# Antibody Fv variants against a bacterial zinc-binding protein

The target was a zinc-binding protein from Bacteria candidate phyla.

Target sequence: MYQDKTLKCRDCGQDFTWTAGEQDFFAQKGFDKPPIRCHDCRKKKKSQHQTPQDKPTGELFEITCSSCGKKSEVDFKPRGQDEILCSNCFAAKHG

Starting Fv, numbered sequentially along each chain: VH: QVQLVQSGAEVKKTGSSVKVSCKASGYSDGLEQIHWVRQAPGQALEWMGHFWFDPDIKKYNDKFKGRVTLTVDRSMSTAYMELSSLRSEDTAMYYCKTTDEFDDYWGQGTMVTVSS VL: DIVMTQSPDSLAVSLGERATINCKSSQSLLEDFDGEDALTWYQQKPGQPPKLLIYWASNRSSGVPDRFSGSGSGTDFTLTISSLQAEDVAVYYCQNVYESGFTFGQGTKVEIK

Folding the sequences together gives this model.
Amino acid sequence: MYQDKTLKCRDCGQDFTWTAGEQDFFAQKGFDKPPIRCHDCRKKKKSQHQTPQDKPTGELFEITCSSCGKKSEVDFKPRGQDEILCSNCFAAKHG
Amino acid sequence: QVQLVQSGAEVKKTGSSVKVSCKASGYSDGLEQIHWVRQAPGQALEWMGHFWFDPDIKKYNDKFKGRVTLTVDRSMSTAYMELSSLRSEDTAMYYCKTTDEFDDYWGQGTMVTVSS
Amino acid sequence: DIVMTQSPDSLAVSLGERATINCKSSQSLLEDFDGEDALTWYQQKPGQPPKLLIYWASNRSSGVPDRFSGSGSGTDFTLTISSLQAEDVAVYYCQNVYESGFTFGQGTKVEIK
């Protein structure tokens, strides 16, 4: 049975807990190394990589980032006039 | 620190099975996860599967899933890999590996030679 | 299965010079949970088991010298040895650790020129 472990965040240097539940998730996925970021820094990094939860469709849509102009692919259908951000620009906006 | 000691070299005939052991020492709390990787002479590394302790989770490379059985005897701090229906192309060095937060620890390898 | 392709197959580099090894995966290794690339680099010297160098694409394992660095994301990854030393002569492998199958590249042999 897993026990919570204290790890040090690579980005901010603060201690954080790698919970027993997260360890079980890593085991189920086959990830043999622990997370390197605390929850807050994880959220910041994930915001930079705007990757929606996997969807059964599998269809990808090409977009042009409204902030940086870079072409990217997303798994949701873009709306015409809506602002569309790549993962990096999205993470920066939500950081 | 952990040390993994594997069983000795094996010479096997085509169609038979081999069971390689991997004993952990230096562990305070036993094995948390064991991976098995093989390497045919002069070839790349090939991941075979892994076993996680508590909860018991086994994953296999689909290439080997039907022929590989991974088990662990926690009271003996020993992991086992059994490969059945041996073929000549199964001739390889077989490694066990465990890991902690920042490093991997490998057994010394077990050479298995399969001949007709 | 995810196919891992390394280039070059072998590489000769003068002592103190930069060695660059490329690894390309047939599918993205960027996982959604942490936003990390599930890619590992190993060093293997003759007669020895592999030694972990880099995990999560860019994180050096304990005791690995600073001259080793990993970079890249998605499908394209690089291992760089900034100043090759004699003890760095080895075969280097990338490994997909994203999904089951956890395939290795074919290896890159690094030699002193």

All structures and binding outcomes described here were computed predictions rather than measurements.

## VL CDR2 and VH CDR2

Mutating VL serine 58 to tyrosine left in silico performance essentially unchanged. Serine had only grazed target Arg10, whereas tyrosine lay against it and hydrogen-bonded to target Arg37 in a shifted pose. These contacts brought no net gain, and the starting design remained the current lead.

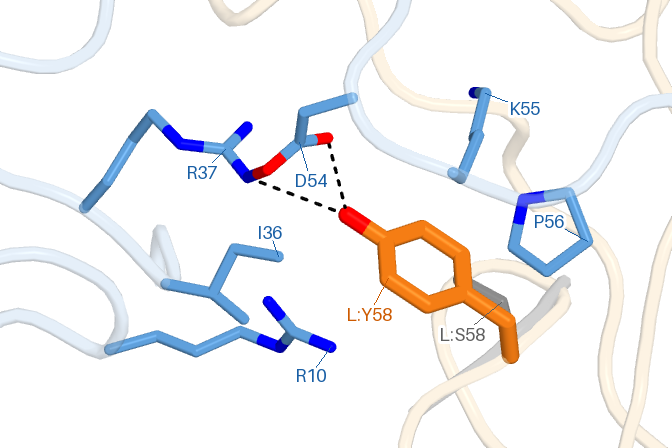
VL serine 58 to tyrosine near target Arg10 and Arg37, with the old binder overlaid on the new pose (old side chain gray, new orange, target blue). Here and below, any dashes link polar atoms that lie close in one sampled model; some don't hold up in repeat predictions, and the text doesn't count them.

The variant with VL tyrosine 55 to arginine underperformed in silico. This framework tyrosine had rested against target Lys33, and with arginine the complex could not be modelled reliably. Placing a positive charge beside the lysine was probably unfavorable.

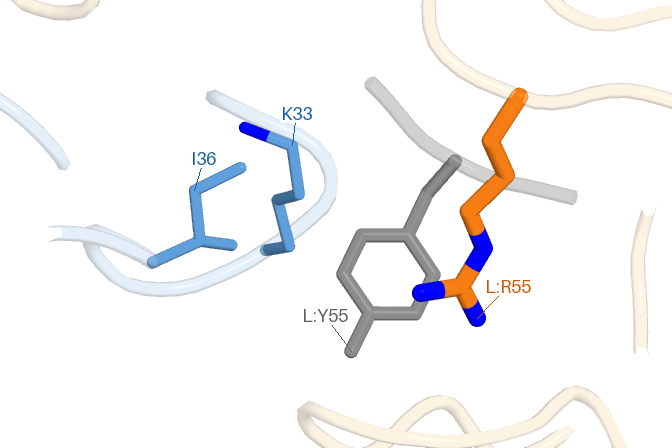
VL tyrosine 55 to arginine, with target Lys33 and Ile36.

Combining VH tryptophan 52 to glutamine with VL phenylalanine 33 to aspartate gave a variant that underperformed severely in silico. The tryptophan had covered target Tyr2 and Ala27, and the phenylalanine had met target Phe25 and Phe26. No dependable pose emerged, plausibly because polar groups replaced these hydrophobic contacts, although the two effects could not be separated.

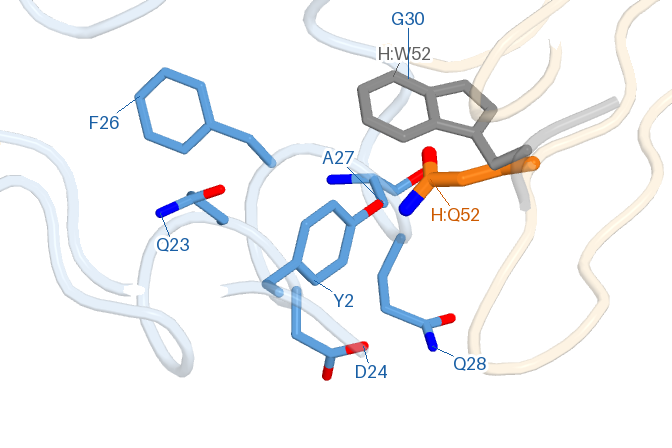
VH tryptophan 52 to glutamine, overlaid on the earlier pose near target Tyr2 and Ala27.

With VL asparagine 59 to isoleucine, the variant outperformed the current lead in silico and replaced it. Asparagine had hydrogen-bonded to target Arg10 and touched target Ile36, while isoleucine made nonpolar contact with both. A branched hydrocarbon seemingly suited Ile36 and the aliphatic stem of the arginine, even though VH His50 lost contact with target Gly30.

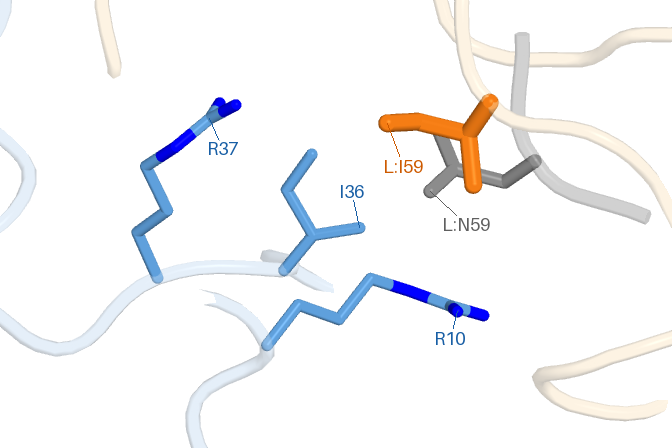
VL asparagine 59 to isoleucine, with target Arg10, Ile36 and Arg37.

VH proline 55 to lysine performed on a par with the current lead in silico and was not kept. Lysine preserved the proline's contact with target Tyr2 and also reached target Ala27, but formed no salt bridge with nearby target Asp24.

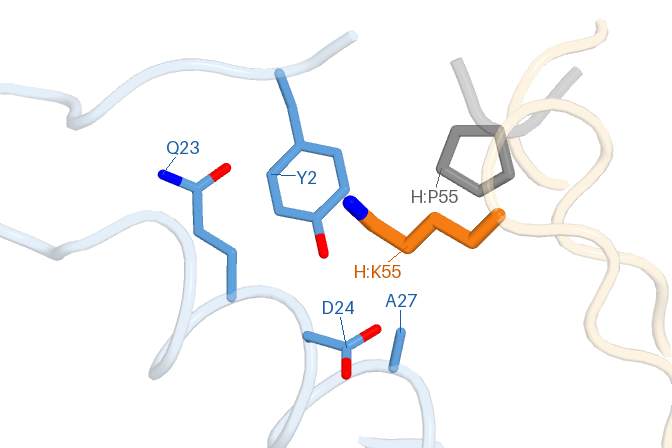
VH proline 55 to lysine, with target Tyr2, Asp24 and Ala27.

## VL CDR1, VH CDR2 and the VH CDR3 base

The mutation VL leucine 30 to phenylalanine outperformed the current lead in silico and was carried forward. Neither side chain touched the target consistently, so direct contacts did not explain the gain.

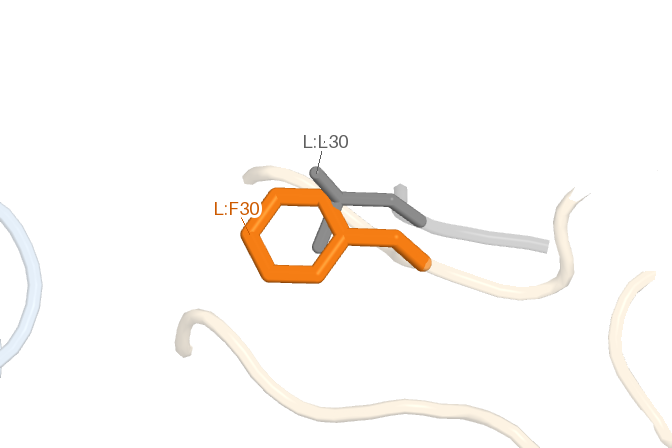
VL leucine 30 to phenylalanine, with no target residue close enough to be drawn.

Changing VH proline 55 to tyrosine produced a variant that underperformed by a wide margin in silico. The ring lay against target Gln23, Asp24 and Ala27 instead of Tyr2, and VH Trp52 lost contact with target Gly30. Since flexible lysine had been tolerated, rigid bulk may have been the difficulty.

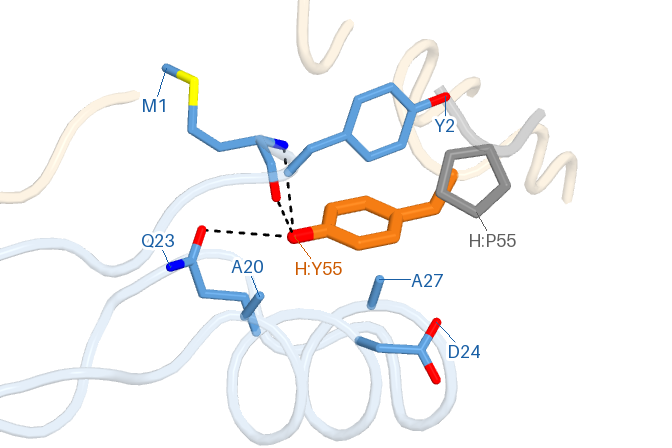
VH proline 55 to tyrosine near target Tyr2, Gln23, Asp24 and Ala27, with the old binder overlaid on the new pose.

Paired mutations of VH phenylalanine 53 to aspartate and VL phenylalanine 33 to leucine underperformed heavily in silico, leaving the pose uncertain. VH Phe53 had made no persistent target contact, whereas VL Phe33 had nestled among target Glu22, Phe25, Phe26, Pro35 and Arg42. Leucine may have filled that site poorly, but aspartate could equally have disturbed the VH loop.

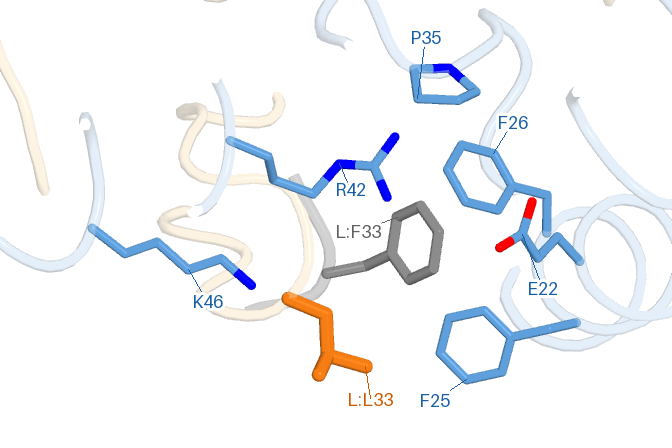
VL phenylalanine 33 to leucine, overlaid on the earlier pose near target Phe25, Phe26 and Pro35.

On its own, VH tryptophan 52 to serine drastically underperformed the current lead in silico. The indole had spanned target Tyr2, Ala27 and Gly30, and no reliable complex was predicted without it. Serine was probably too small and polar to cover this surface.

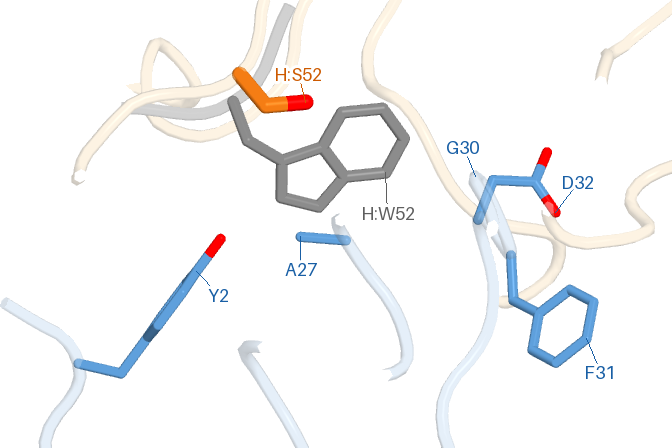
VH tryptophan 52 to serine, overlaid on the earlier pose near target Tyr2, Ala27 and Gly30.

A variant carrying VH lysine 97 to leucine and VL tyrosine 55 to valine underperformed markedly in silico and had no well-defined pose. The lysine had formed a salt bridge with target Asp32, and the tyrosine had flanked target Lys33. Leucine could not pair with a charge and valine had less reach, so either mutation might have been responsible.

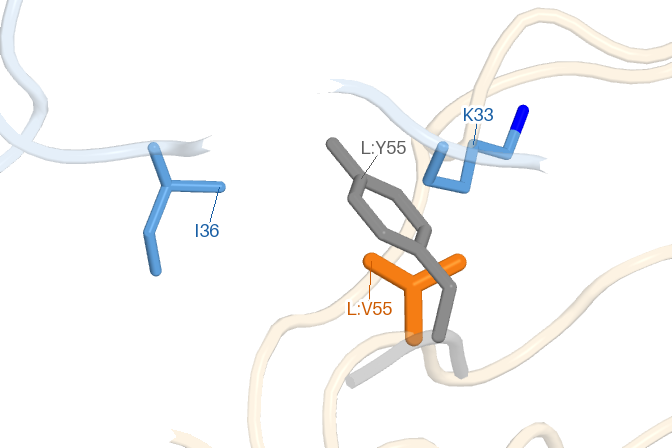
VL tyrosine 55 to valine, overlaid on the earlier pose near target Lys33 and Ile36.

VL aspartate 34 to serine made no appreciable difference in silico and was not adopted. Aspartate had touched target Pro35, hydrogen-bonded to the backbone of target Ile36 and formed a salt bridge with target Arg42, whereas serine only brushed Arg42 and target Phe26. VL Phe33 and Trp56 also lost contacts, while VL Phe30 gained one with target Lys46. The salt bridge thus appeared dispensable.

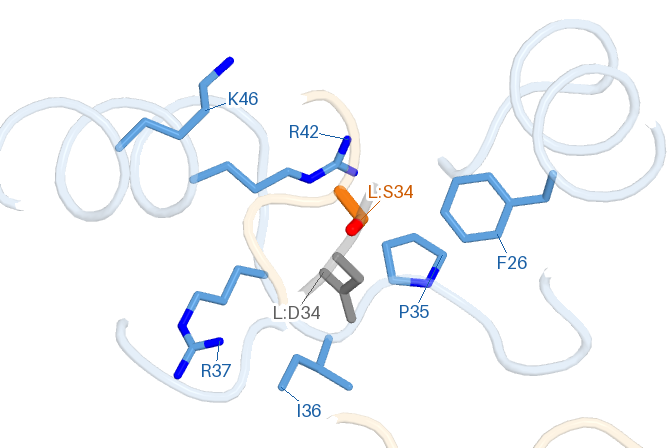
VL aspartate 34 to serine, with target Pro35, Ile36 and Arg42.

After VH proline 55 to serine, the variant outperformed in silico and became the current lead. Serine stayed against target Tyr2 and added hydrogen bonds to it and to target Asp24. Neighboring VH Asp54 traded a hydrogen bond to the target Met1 backbone for contact with Tyr2. A compact hydroxyl apparently suited this site better than the larger lysine or tyrosine.

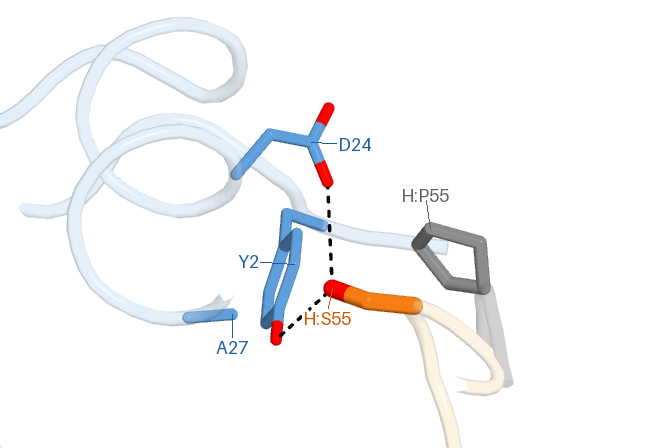
VH proline 55 to serine near target Tyr2 and Asp24, with the old binder overlaid on the new pose.

## VH CDR1 and CDR2, VL CDR2 and CDR3

Introducing VH glutamate 32 to tyrosine together with VL tryptophan 56 to isoleucine gave a variant that underperformed greatly in silico. Glutamate had scarcely reached target Lys5, while tyrosine met target Trp18, Lys33 and Pro34 in a shifted pose. Isoleucine touched only target Ile36, giving up the tryptophan's contacts with target Phe31 and Lys33 and its hydrogen bond to the Pro34 backbone. New backbone hydrogen bonds from VH Gln33 evidently did not compensate, but neither mutation was tested alone.

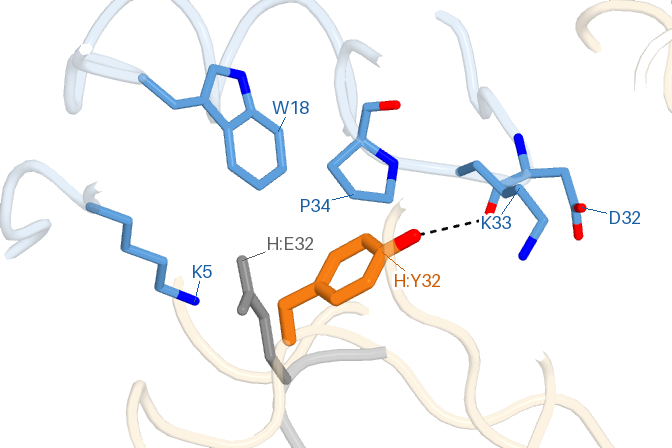
VH glutamate 32 to tyrosine near target Lys5, Trp18, Lys33 and Pro34, with the old binder overlaid on the new pose.

The charge reversal VL glutamate 99 to arginine underperformed sharply in silico, with no trustworthy pose. Although glutamate had made only marginal contact with target Lys29, repulsion between that lysine and the arginine was a plausible cause.

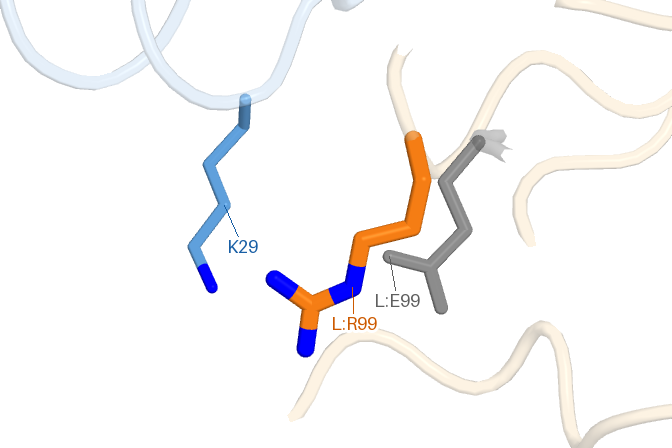
VL glutamate 99 to arginine, with target Lys29.

Together, VH tryptophan 52 to phenylalanine and VH aspartate 54 to glutamate outperformed the current lead in silico, and both were kept. Phenylalanine retained the contacts with target Ala27 and Gly30 but not the one with target Asp32. The longer glutamate stayed against target Tyr2 and also reached target Met1, hydrogen-bonding to its backbone, while VH Ser55 lost its bond to target Asp24. A smaller aromatic ring therefore seemed sufficient at position 52, although the gain could not be assigned to either mutation.

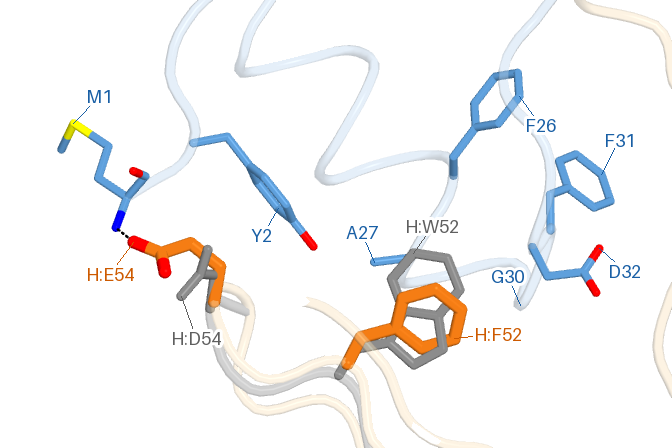
VH tryptophan 52 to phenylalanine and aspartate 54 to glutamate, with target Met1, Tyr2, Ala27 and Gly30.

## The complete interface

This last variant was the best overall and far outperformed the starting design in silico, with a confidently predicted interface. It carried Phe52, Glu54 and Ser55 in VH, and Phe30 and Ile59 in VL. In this model, VL Phe30 touched target His49.

Final Fv: VH: QVQLVQSGAEVKKTGSSVKVSCKASGYSDGLEQIHWVRQAPGQALEWMGHFFFESDIKKYNDKFKGRVTLTVDRSMSTAYMELSSLRSEDTAMYYCKTTDEFDDYWGQGTMVTVSS VL: DIVMTQSPDSLAVSLGERATINCKSSQSLFEDFDGEDALTWYQQKPGQPPKLLIYWASIRSSGVPDRFSGSGSGTDFTLTISSLQAEDVAVYYCQNVYESGFTFGQGTKVEIK

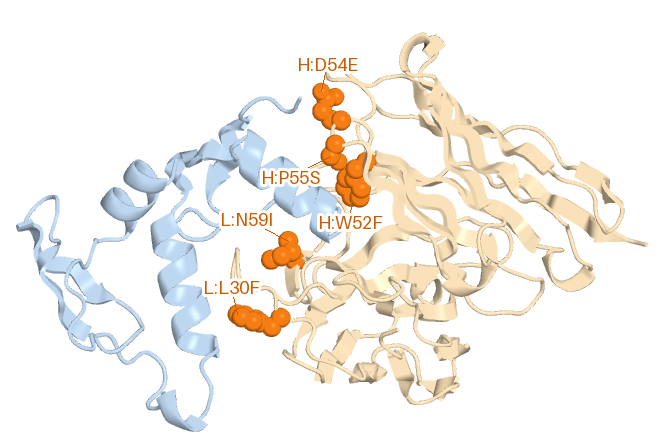
The whole final complex, with the target pale blue, the binder pale orange and side chains that differ from the start as orange spheres.

The predictions favored an aromatic ring at VH 52 over target Ala27 and Gly30, a small hydrogen-bonding residue at VH 55 beside target Tyr2, and a branched hydrophobe at VL 59 against target Arg10 and Ile36. They also favored phenylalanine at VL 30, for unclear reasons, and accommodated glutamate at VH 54 near target Met1.

Target Asp32 and Lys33 were held by VH Lys97 and Asp104, respectively, with VL Tyr55 and Trp56 flanking the lysine, while VL Phe33 covered target Phe26 and Pro35. The predictions supported preserving these residues, although VH Asp104 was never mutated and the evidence for VH Lys97, VL Phe33 and VL Trp56 came only from double mutations. They disfavored arginine at VL 55 or VL 99, facing target Lys33 and Lys29, as well as a small polar residue at VH 52 and a bulky ring at VH 55.